Antibody Fv variants against the S4 RNA-binding domain of tyrosine--tRNA ligase

The surface covered by this binder was mostly beta strand, with aromatic and aliphatic side chains lying among basic ones, and it took in neighbouring loops and the end of a helix. It belonged to the S4 RNA-binding domain of tyrosine--tRNA ligase from Listeria welshimeri serovar 6b.

Target sequence: VNLVDWLVSLGIEPSKRQAREDVTNGAIYINGERQQNVEKVIDASDRIENKFTIVRRGKKKYFLVSY

Starting Fv: VH: QVQLVQSGAEVKKPGSSVKVSCKASGYIFTIFAMNWVRQAPGQGLEYLGIIVPFFGDTNYNEKFKGRVTITADKSTSTAYMELSSLRSEDTAVYYCARSNMQRVGGPIEPEVWGQGTMVTVSS VL: DVVMTQSPLSLPVTLGQPASISCRSSQSLLDYFGNTNLYWFQQRPGQSPRRLIYQVSNRDSGVPDRFSGSGSGTDFTLKISRVEAEDVGVYYCMQDIWMLRTFGQGTKLEIK

Structure prediction before any mutation:
Amino acid sequence: VNLVDWLVSLGIEPSKRQAREDVTNGAIYINGERQQNVEKVIDASDRIENKFTIVRRGKKKYFLVSY
Amino acid sequence: QVQLVQSGAEVKKPGSSVKVSCKASGYIFTIFAMNWVRQAPGQGLEYLGIIVPFFGDTNYNEKFKGRVTITADKSTSTAYMELSSLRSEDTAVYYCARSNMQRVGGPIEPEVWGQGTMVTVSS
Amino acid sequence: DVVMTQSPLSLPVTLGQPASISCRSSQSLLDYFGNTNLYWFQQRPGQSPRRLIYQVSNRDSGVPDRFSGSGSGTDFTLKISRVEAEDVGVYYCMQDIWMLRTFGQGTKLEIK
Repeated sequence: VNLVDWLVSLGIEPSKRQAREDVTNGAIYINGERQQNVEKVIDASDRIENKFTIVRRGKKKYFLVSY
Repeated sequence: QVQLVQSGAEVKKPGSSVKVSCKASGYIFTIFAMNWVRQAPGQGLEYLGIIVPFFGDTNYNEKFKGRVTITADKSTSTAYMELSSLRSEDTAVYYCARSNMQRVGGPIEPEVWGQGTMVTVSS
Repeated sequence: DVVMTQSPLSLPVTLGQPASISCRSSQSLLDYFGNTNLYWFQQRPGQSPRRLIYQVSNRDSGVPDRFSGSGSGTDFTLKISRVEAEDVGVYYCMQDIWMLRTFGQGTKLEIK
């Protein structure tokens, strides 16, 4: 799943426009790594123990995605 | 079986510092928040602050005027709370507690508390 | 700062009778996802606190169904339908909307 679409589908971002802006500006961290590539695909390599992905959006918004 | 095991009781003099440890096991330490709460004898619960170990981000209760520092060691799955410039009113049981971040998908995880660490500040 | 106000602070109850504890927050506890971040904790004598209710009305695993939470906006209630001896302790409401928790004063429940 594309990173932008993934963030919107989970409700972490309110829109694709906002998600693209936040990714481009370096406000999105996936498992501690800044993600600035709007073309990134979220896959199994983004899972901690195949169960979780931790996302930080901006300054202090933290999300634990569970599979 | 998530466990939080805290360091032992401390007796401290006014003006000194105390550092309480909280060793976590049974879960992925870095992806949950760790909270610190205290309780003076016969009193209610008082929040000190939080750390998100994955990022090292902290947020503190302003009441403590920069006297509290919360840290985490990812390699040992241990959180620490240090309170400086101790006063007699800092005498309390200090607890660590694991909490969730904002969950997306899956069930909410249990909140787990450590056993508490008595810190006595006496002249 | 979000202030949590409980009443009553002392609650003597006859064994087998219902008990009710009120909690008011100084502001809305609604988060980004539409969840209301109001929690209830029980602390039995000599023990660490234990979460009973998360997000207003959801019981944690292992919590007896005689415990229920309700409320909306800024007014919340914990109810125990039939108080048992093991329910003796102090009950706290707590908010956690901005990653800086605040607790109510506590309500000491005793069997009279």

Every structure and every effect on binding described here came from computation, not experiment. Binder residues carry the label VH or VL, unlabelled residues are the target's, and numbering is sequential along each chain. Each candidate was built on and compared with the parent sequence, meaning the best design up to that point.

At the start, CDR-H3 formed backbone hydrogen bonds with the target strand at Tyr62, Leu64 and Ser66. CDR-H1 lay over Phe52 and Leu64, CDR-H2 covered Ile54, Arg56 and Tyr62, and the light chain reached Gly11, Arg57, Tyr62 and Phe63.

1. With VH Thr58Val, the predicted complex stayed about as strong as before. This CDR-H2 threonine had only grazed Lys60, and valine made no lasting contact, so the hydroxyl probably contributed little. A new hydrogen bond from the VH Gly105 backbone to Ser66 brought no evident benefit.

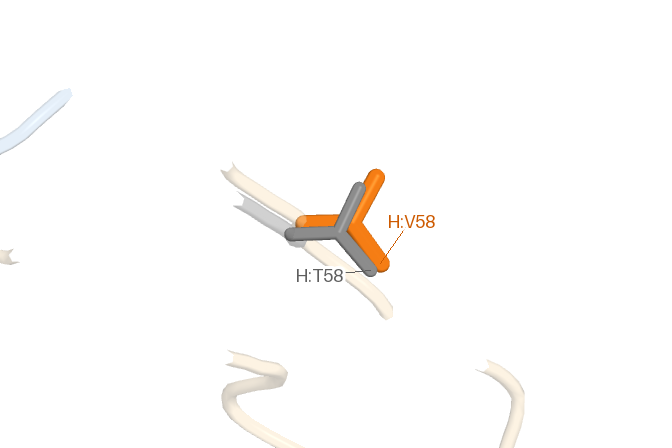
VH Thr58Val is shown with the old side chain gray and the new one orange; target residues, blue in the close-ups, are too distant to appear here. These views use one predicted model apiece and draw its polar contacts as dashes; the discussion ignores those that don't recur across predictions.

2. The model suggested that VH Asn59Gln/Arg103Lys left affinity about where it was. Either amide at VH 59 merely brushed Lys60. In CDR-H3, lysine kept the arginine's hydrogen bond to Ser66 but lost its packing against Leu64, which therefore seemed dispensable.

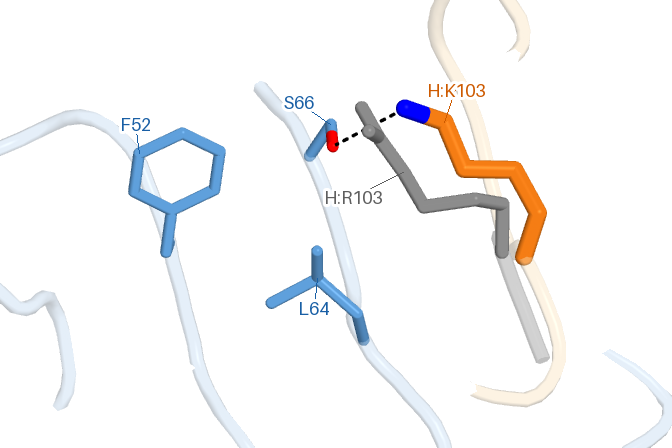
VH Arg103Lys is shown with target Phe52, Leu64 and Ser66.

3. Swapping in VH Phe54Trp was predicted to give an about equally good binder. The CDR-H2 phenylalanine had rested on Asn31, Gly32 and Ile54. Tryptophan traded Gly32 for Ile48 and hydrogen-bonded to the Asn31 backbone. Elsewhere, VL Trp98 reached Lys61 while VL Tyr32 lost its hydrogen bond to Arg57, so gains and losses may have cancelled.

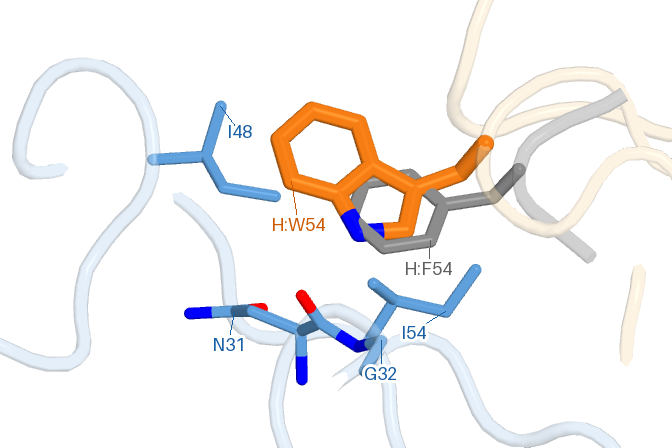
VH Phe54Trp is shown with target Asn31, Gly32, Ile48 and Ile54.

4. The VH Val104Ile/VL Trp98Asp form was predicted to grip the target more tightly, and it became the parent sequence. In CDR-H3, isoleucine kept the valine's backbone bonds to Leu64 and Ser66 and its packing against Leu10, Phe63 and Val65, and it also reached Ile12. Neither residue at VL 98, in CDR-L3, made a steady contact. Better filling of a hydrophobic patch was a plausible cause, although the substitutions were never separated.

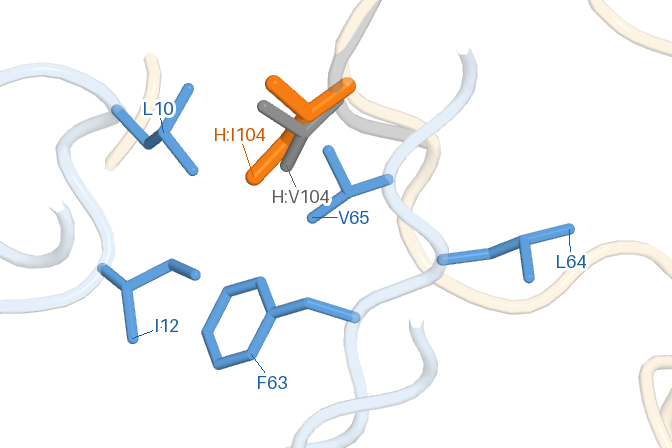
VH Val104Ile is shown with target Leu10, Ile12, Phe63, Leu64 and Val65.

5. Owing to VH Gly106Asp, the modelled complex weakened. This CDR-H3 glycine had scarcely met Ser66, whereas aspartate lay against it. The added contact may not have repaid the cost of crowding a charge or restricting a flexible backbone.

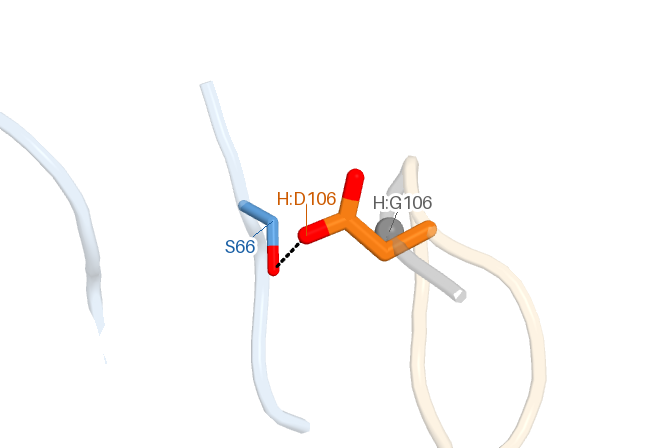
VH Gly106Asp is shown with target Ser66.

6. The model suggested that VH Phe54Asn/Asp57Asn left affinity roughly unchanged. VH Asn54 kept contact with Asn31 and Ile54, lost Ile48, and replaced packing on Gly32 with a hydrogen bond to its backbone. VH Asn57 exchanged the Arg56 salt bridge for a hydrogen bond and still bonded to Tyr62. These polar contacts apparently made up for the losses, but the parent sequence stayed.

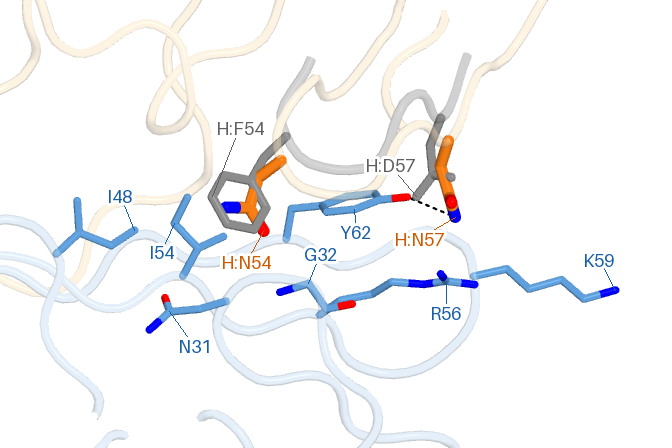
VH Phe54Asn/Asp57Asn is shown with target Asn31, Gly32, Ile54, Arg56 and Tyr62.

7. Swapping in VH Gly105Leu gave a weaker predicted binder. The CDR-H3 glycine had only skimmed Ser66, while leucine packed against Leu10 and Val65. However, VH Phe55 lost Tyr29 and VH Arg103 lost Leu64, suggesting that making room for leucine disturbed the wider fit.

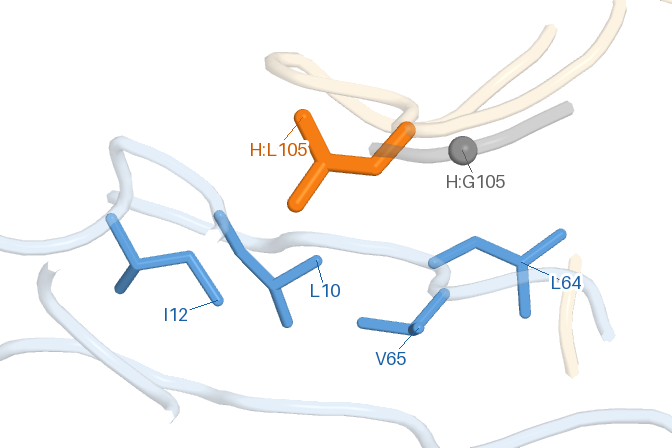
VH Gly105Leu is shown with target Leu10, Ile12, Leu64 and Val65, the old binder laid onto the new pose.

8. The VH Asp57Tyr form was computed to hold the target less tightly. Tyrosine still lay against Tyr62, but the aspartate's hydrogen bond to that residue and its salt bridge to Arg56 were gone. VH Val52 also lost Tyr62 and VH Phe55 lost Tyr29, though VH Ile31 gained Ile54. Since asparagine had been tolerated in candidate 6, compact polar bonding seemed more important here than charge itself.

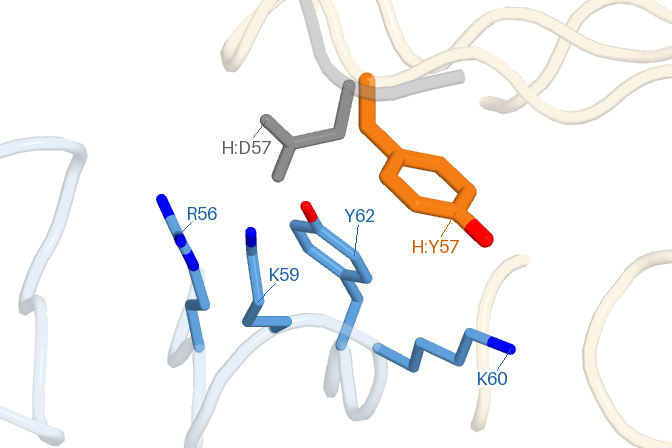
VH Asp57Tyr is shown with target Arg56, Lys59, Lys60 and Tyr62.

9. Owing to VH Ile31Arg/Phe54Ser, the predicted complex weakened. In CDR-H1, arginine kept the isoleucine's contacts with Phe52 and Leu64 but brought a charge to a nonpolar patch. Serine gave up the phenylalanine's packing and only grazed Ile54. Elsewhere, VL Tyr32 gained Pro14, while VH Ile28 lost Glu49 and VH Arg103 lost its bond to Ser66. Either substitution could have been responsible.

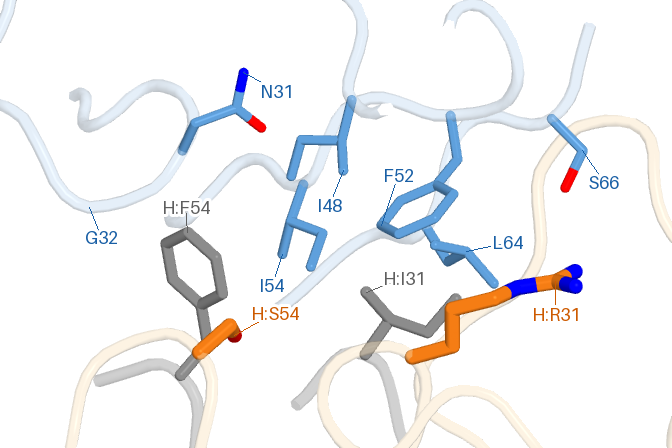
VH Ile31Arg/Phe54Ser is shown with target Asn31, Gly32, Phe52, Ile54 and Leu64.

10. The model suggested that VH Gln102Ile raised affinity, and the substitution was carried forward. Both residues at this CDR-H3 position made backbone bonds to Tyr62 and Leu64 and lay against Phe63. Isoleucine, nonpolar and beta-branched, may have better suited both the ring and an extended backbone. VH Met101 gained Leu64 and VL Met99 gained Lys60, although VH Ile28 lost Glu49 and VH Arg103 lost its Ser66 bond.

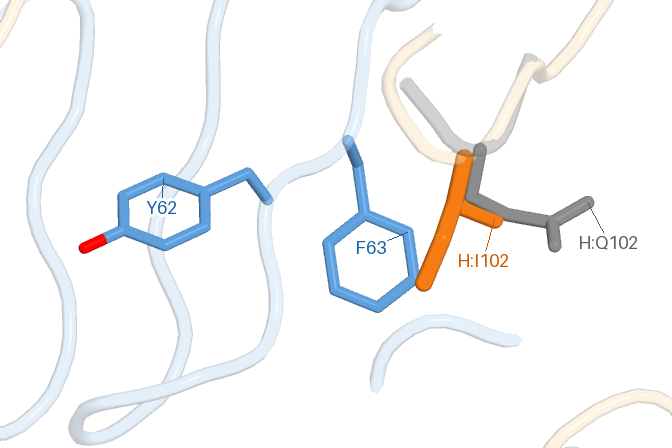
VH Gln102Ile is shown with target Tyr62 and Phe63.

11. Swapping in VH Gly105Ala/Gly106Leu gave a much weaker predicted binder. Both glycines had lightly touched Ser66; now alanine made no stable contact and leucine pressed against that serine. VH Met101 lost Leu64 and VL Met99 lost Lys60. The loop probably relied on glycine's small size or backbone freedom at one or both positions.

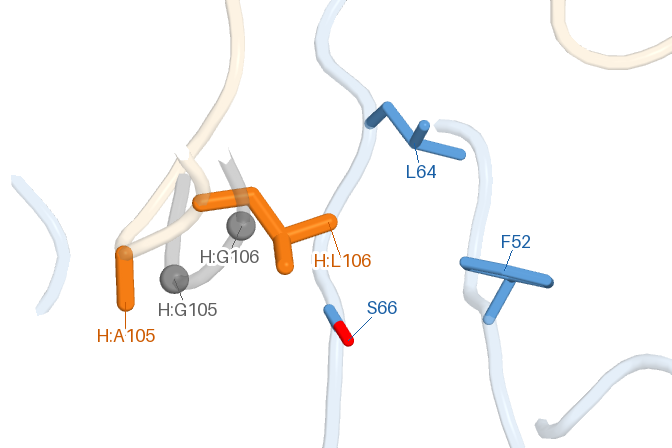
VH Gly105Ala/Gly106Leu is shown with target Phe52, Leu64 and Ser66.

12. The VH Met101Asn/VL Phe33Trp form was predicted to grip far less tightly. The CDR-H3 methionine had spanned Ile54, Tyr62 and Leu64, whereas the shorter, polar asparagine reached only Tyr62. In CDR-L1, tryptophan kept the phenylalanine's contacts with Gly11 and Phe63. New CDR-H1 contacts did not compensate. Lost methionine packing was the likelier cause, but the larger ring could not be ruled out.

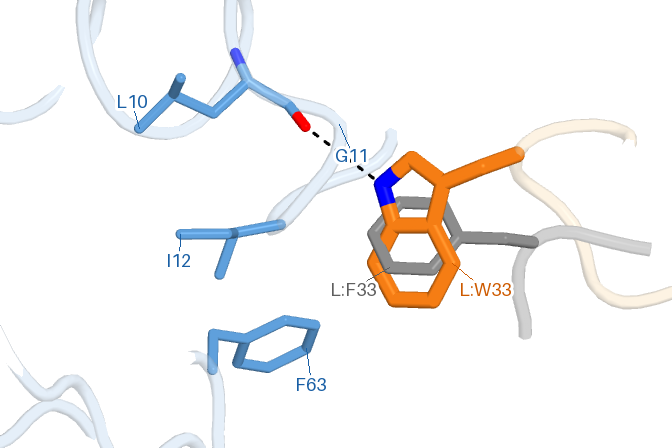
VL Phe33Trp is shown with target Leu10, Gly11, Ile12 and Phe63.

13. Owing to VH Ile102Leu, the modelled complex weakened. Leucine preserved the backbone bonds and the Phe63 contact, so its own contacts did not explain the result. VH Ile28 and VH Arg103 regained Glu49 and Ser66, but VH Met101 lost Leu64, VL Phe33 lost Gly11 and VL Met99 lost Lys60. Side-chain shape appeared to matter beyond hydrophobicity alone.

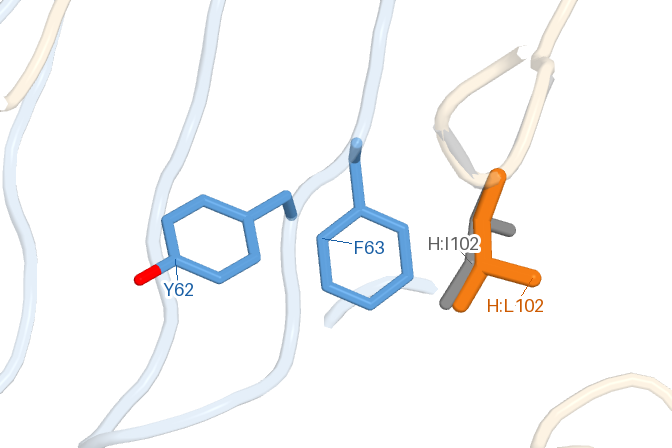
VH Ile102Leu is shown with target Tyr62 and Phe63.

14. The model suggested that VH Gly105Leu, now in a parent sequence carrying VH Ile102, left affinity far lower. In place of the glycine's slight contact with Ser66, leucine reached Leu10, this time without Val65. VH Ile28 regained Glu49, but VH Met101 lost Leu64 and VL Met99 lost Lys60. Bulk here again seemed to unsettle other contacts.

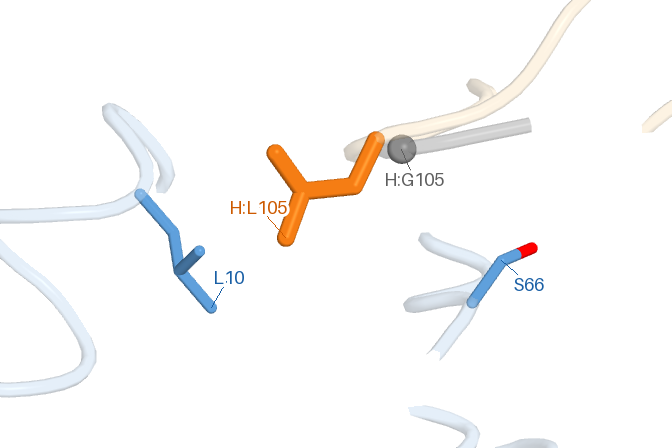
VH Gly105Leu is shown with target Leu10 and Ser66.

15. Swapping in VH Ile102Arg was expected to leave a much weaker binder. Arginine kept the Phe63 contact and the backbone bond to Leu64, but not the one to Tyr62. VH Met101 and VL Met99 again lost Leu64 and Lys60, though VH Arg103 regained Ser66. A long, positive side chain near Lys60 and Lys61 may have disrupted the strand pairing.

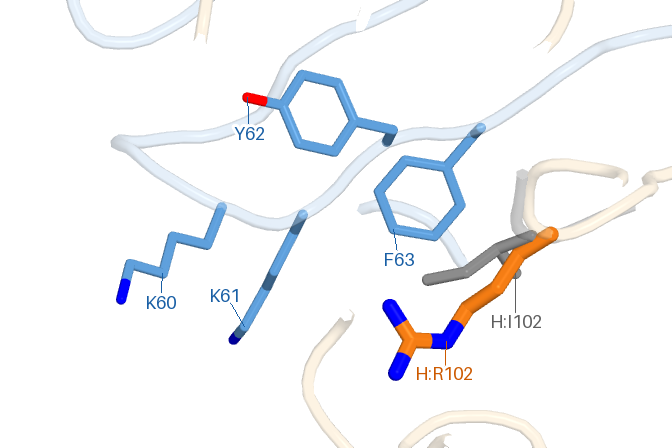
VH Ile102Arg is shown with target Lys60, Lys61, Tyr62 and Phe63.

16. The VH Thr30Val/VL Tyr32Met form was computed to grip about as tightly as the parent sequence, which was retained. Either residue at VH 30, in CDR-H1, hardly reached Ile54. In CDR-L1, methionine kept the tyrosine's packing against Ile12 and Lys61 and added Phe63, while VL Asp98 gained Lys60. The extra contacts brought no clear advantage.

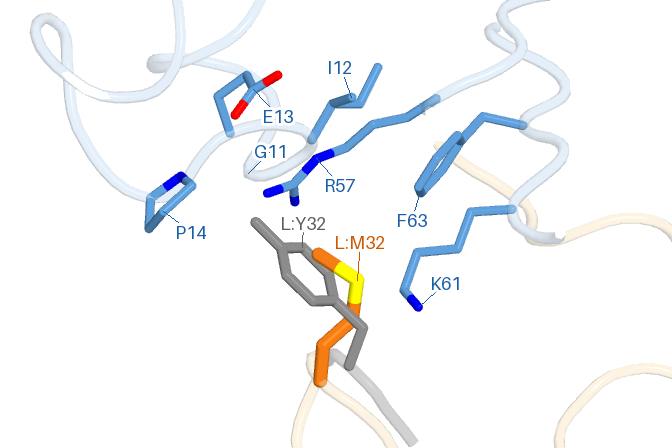
VL Tyr32Met is shown with target Gly11, Ile12, Arg57, Lys61 and Phe63.

17. Owing to VH Phe54Met, the predicted complex strengthened, and the substitution was kept. Methionine retained Asn31, Gly32 and Ile54 but gave up Ile48. VH Ile28 regained Glu49, VH Arg103 bonded to Ser66 again, and VL Asp98 replaced VL Met99 against Lys60. The local contacts did not explain the gain, though a flexible side chain may have let the binder settle better than a rigid ring did.

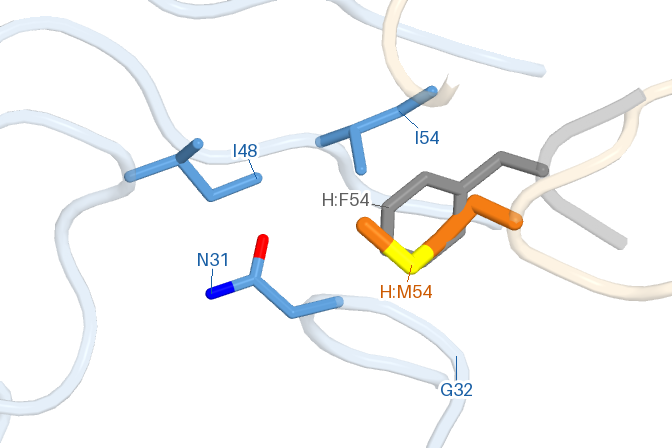
VH Phe54Met is shown with target Asn31, Gly32, Ile48 and Ile54.

The best design overall was candidate 17, which carried VH Phe54Met/Gln102Ile/Val104Ile and VL Trp98Asp. Its predicted binding was far better than that of the starting Fv, and its interface was modelled with confidence.

Final Fv: VH: QVQLVQSGAEVKKPGSSVKVSCKASGYIFTIFAMNWVRQAPGQGLEYLGIIVPMFGDTNYNEKFKGRVTITADKSTSTAYMELSSLRSEDTAVYYCARSNMIRIGGPIEPEVWGQGTMVTVSS VL: DVVMTQSPLSLPVTLGQPASISCRSSQSLLDYFGNTNLYWFQQRPGQSPRRLIYQVSNRDSGVPDRFSGSGSGTDFTLKISRVEAEDVGVYYCMQDIDMLRTFGQGTKLEIK

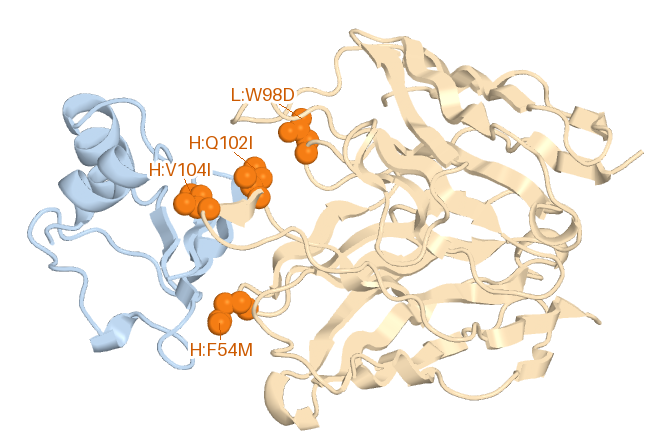
The whole final complex is shown with the target pale blue, the binder pale orange and the side chains that differ from the start as orange spheres.

The predictions favored a CDR-H3 that paired its backbone with the target strand from Tyr62 to Ser66 and laid nonpolar side chains alongside. Isoleucine was the best residue tried at VH 102, against Phe63. Isoleucine at VH 104, among Leu10, Ile12, Phe63 and Val65, and methionine at VH 101, across Ile54, Tyr62 and Leu64, were also favored, though only on the evidence of paired substitutions. In CDR-H2, the predictions favored methionine at VH 54 and a compact polar residue at VH 57 that could bond to Arg56 and Tyr62. VH Phe55 packed broadly between them but was never varied.

VH 30, 58, 59 and 103 and VL 32 tolerated the substitutions tried. The predictions argued against replacing the glycines at VH 105 and 106, against leucine and especially arginine at VH 102, and against tyrosine at VH 57, even where the new side chain still touched the target.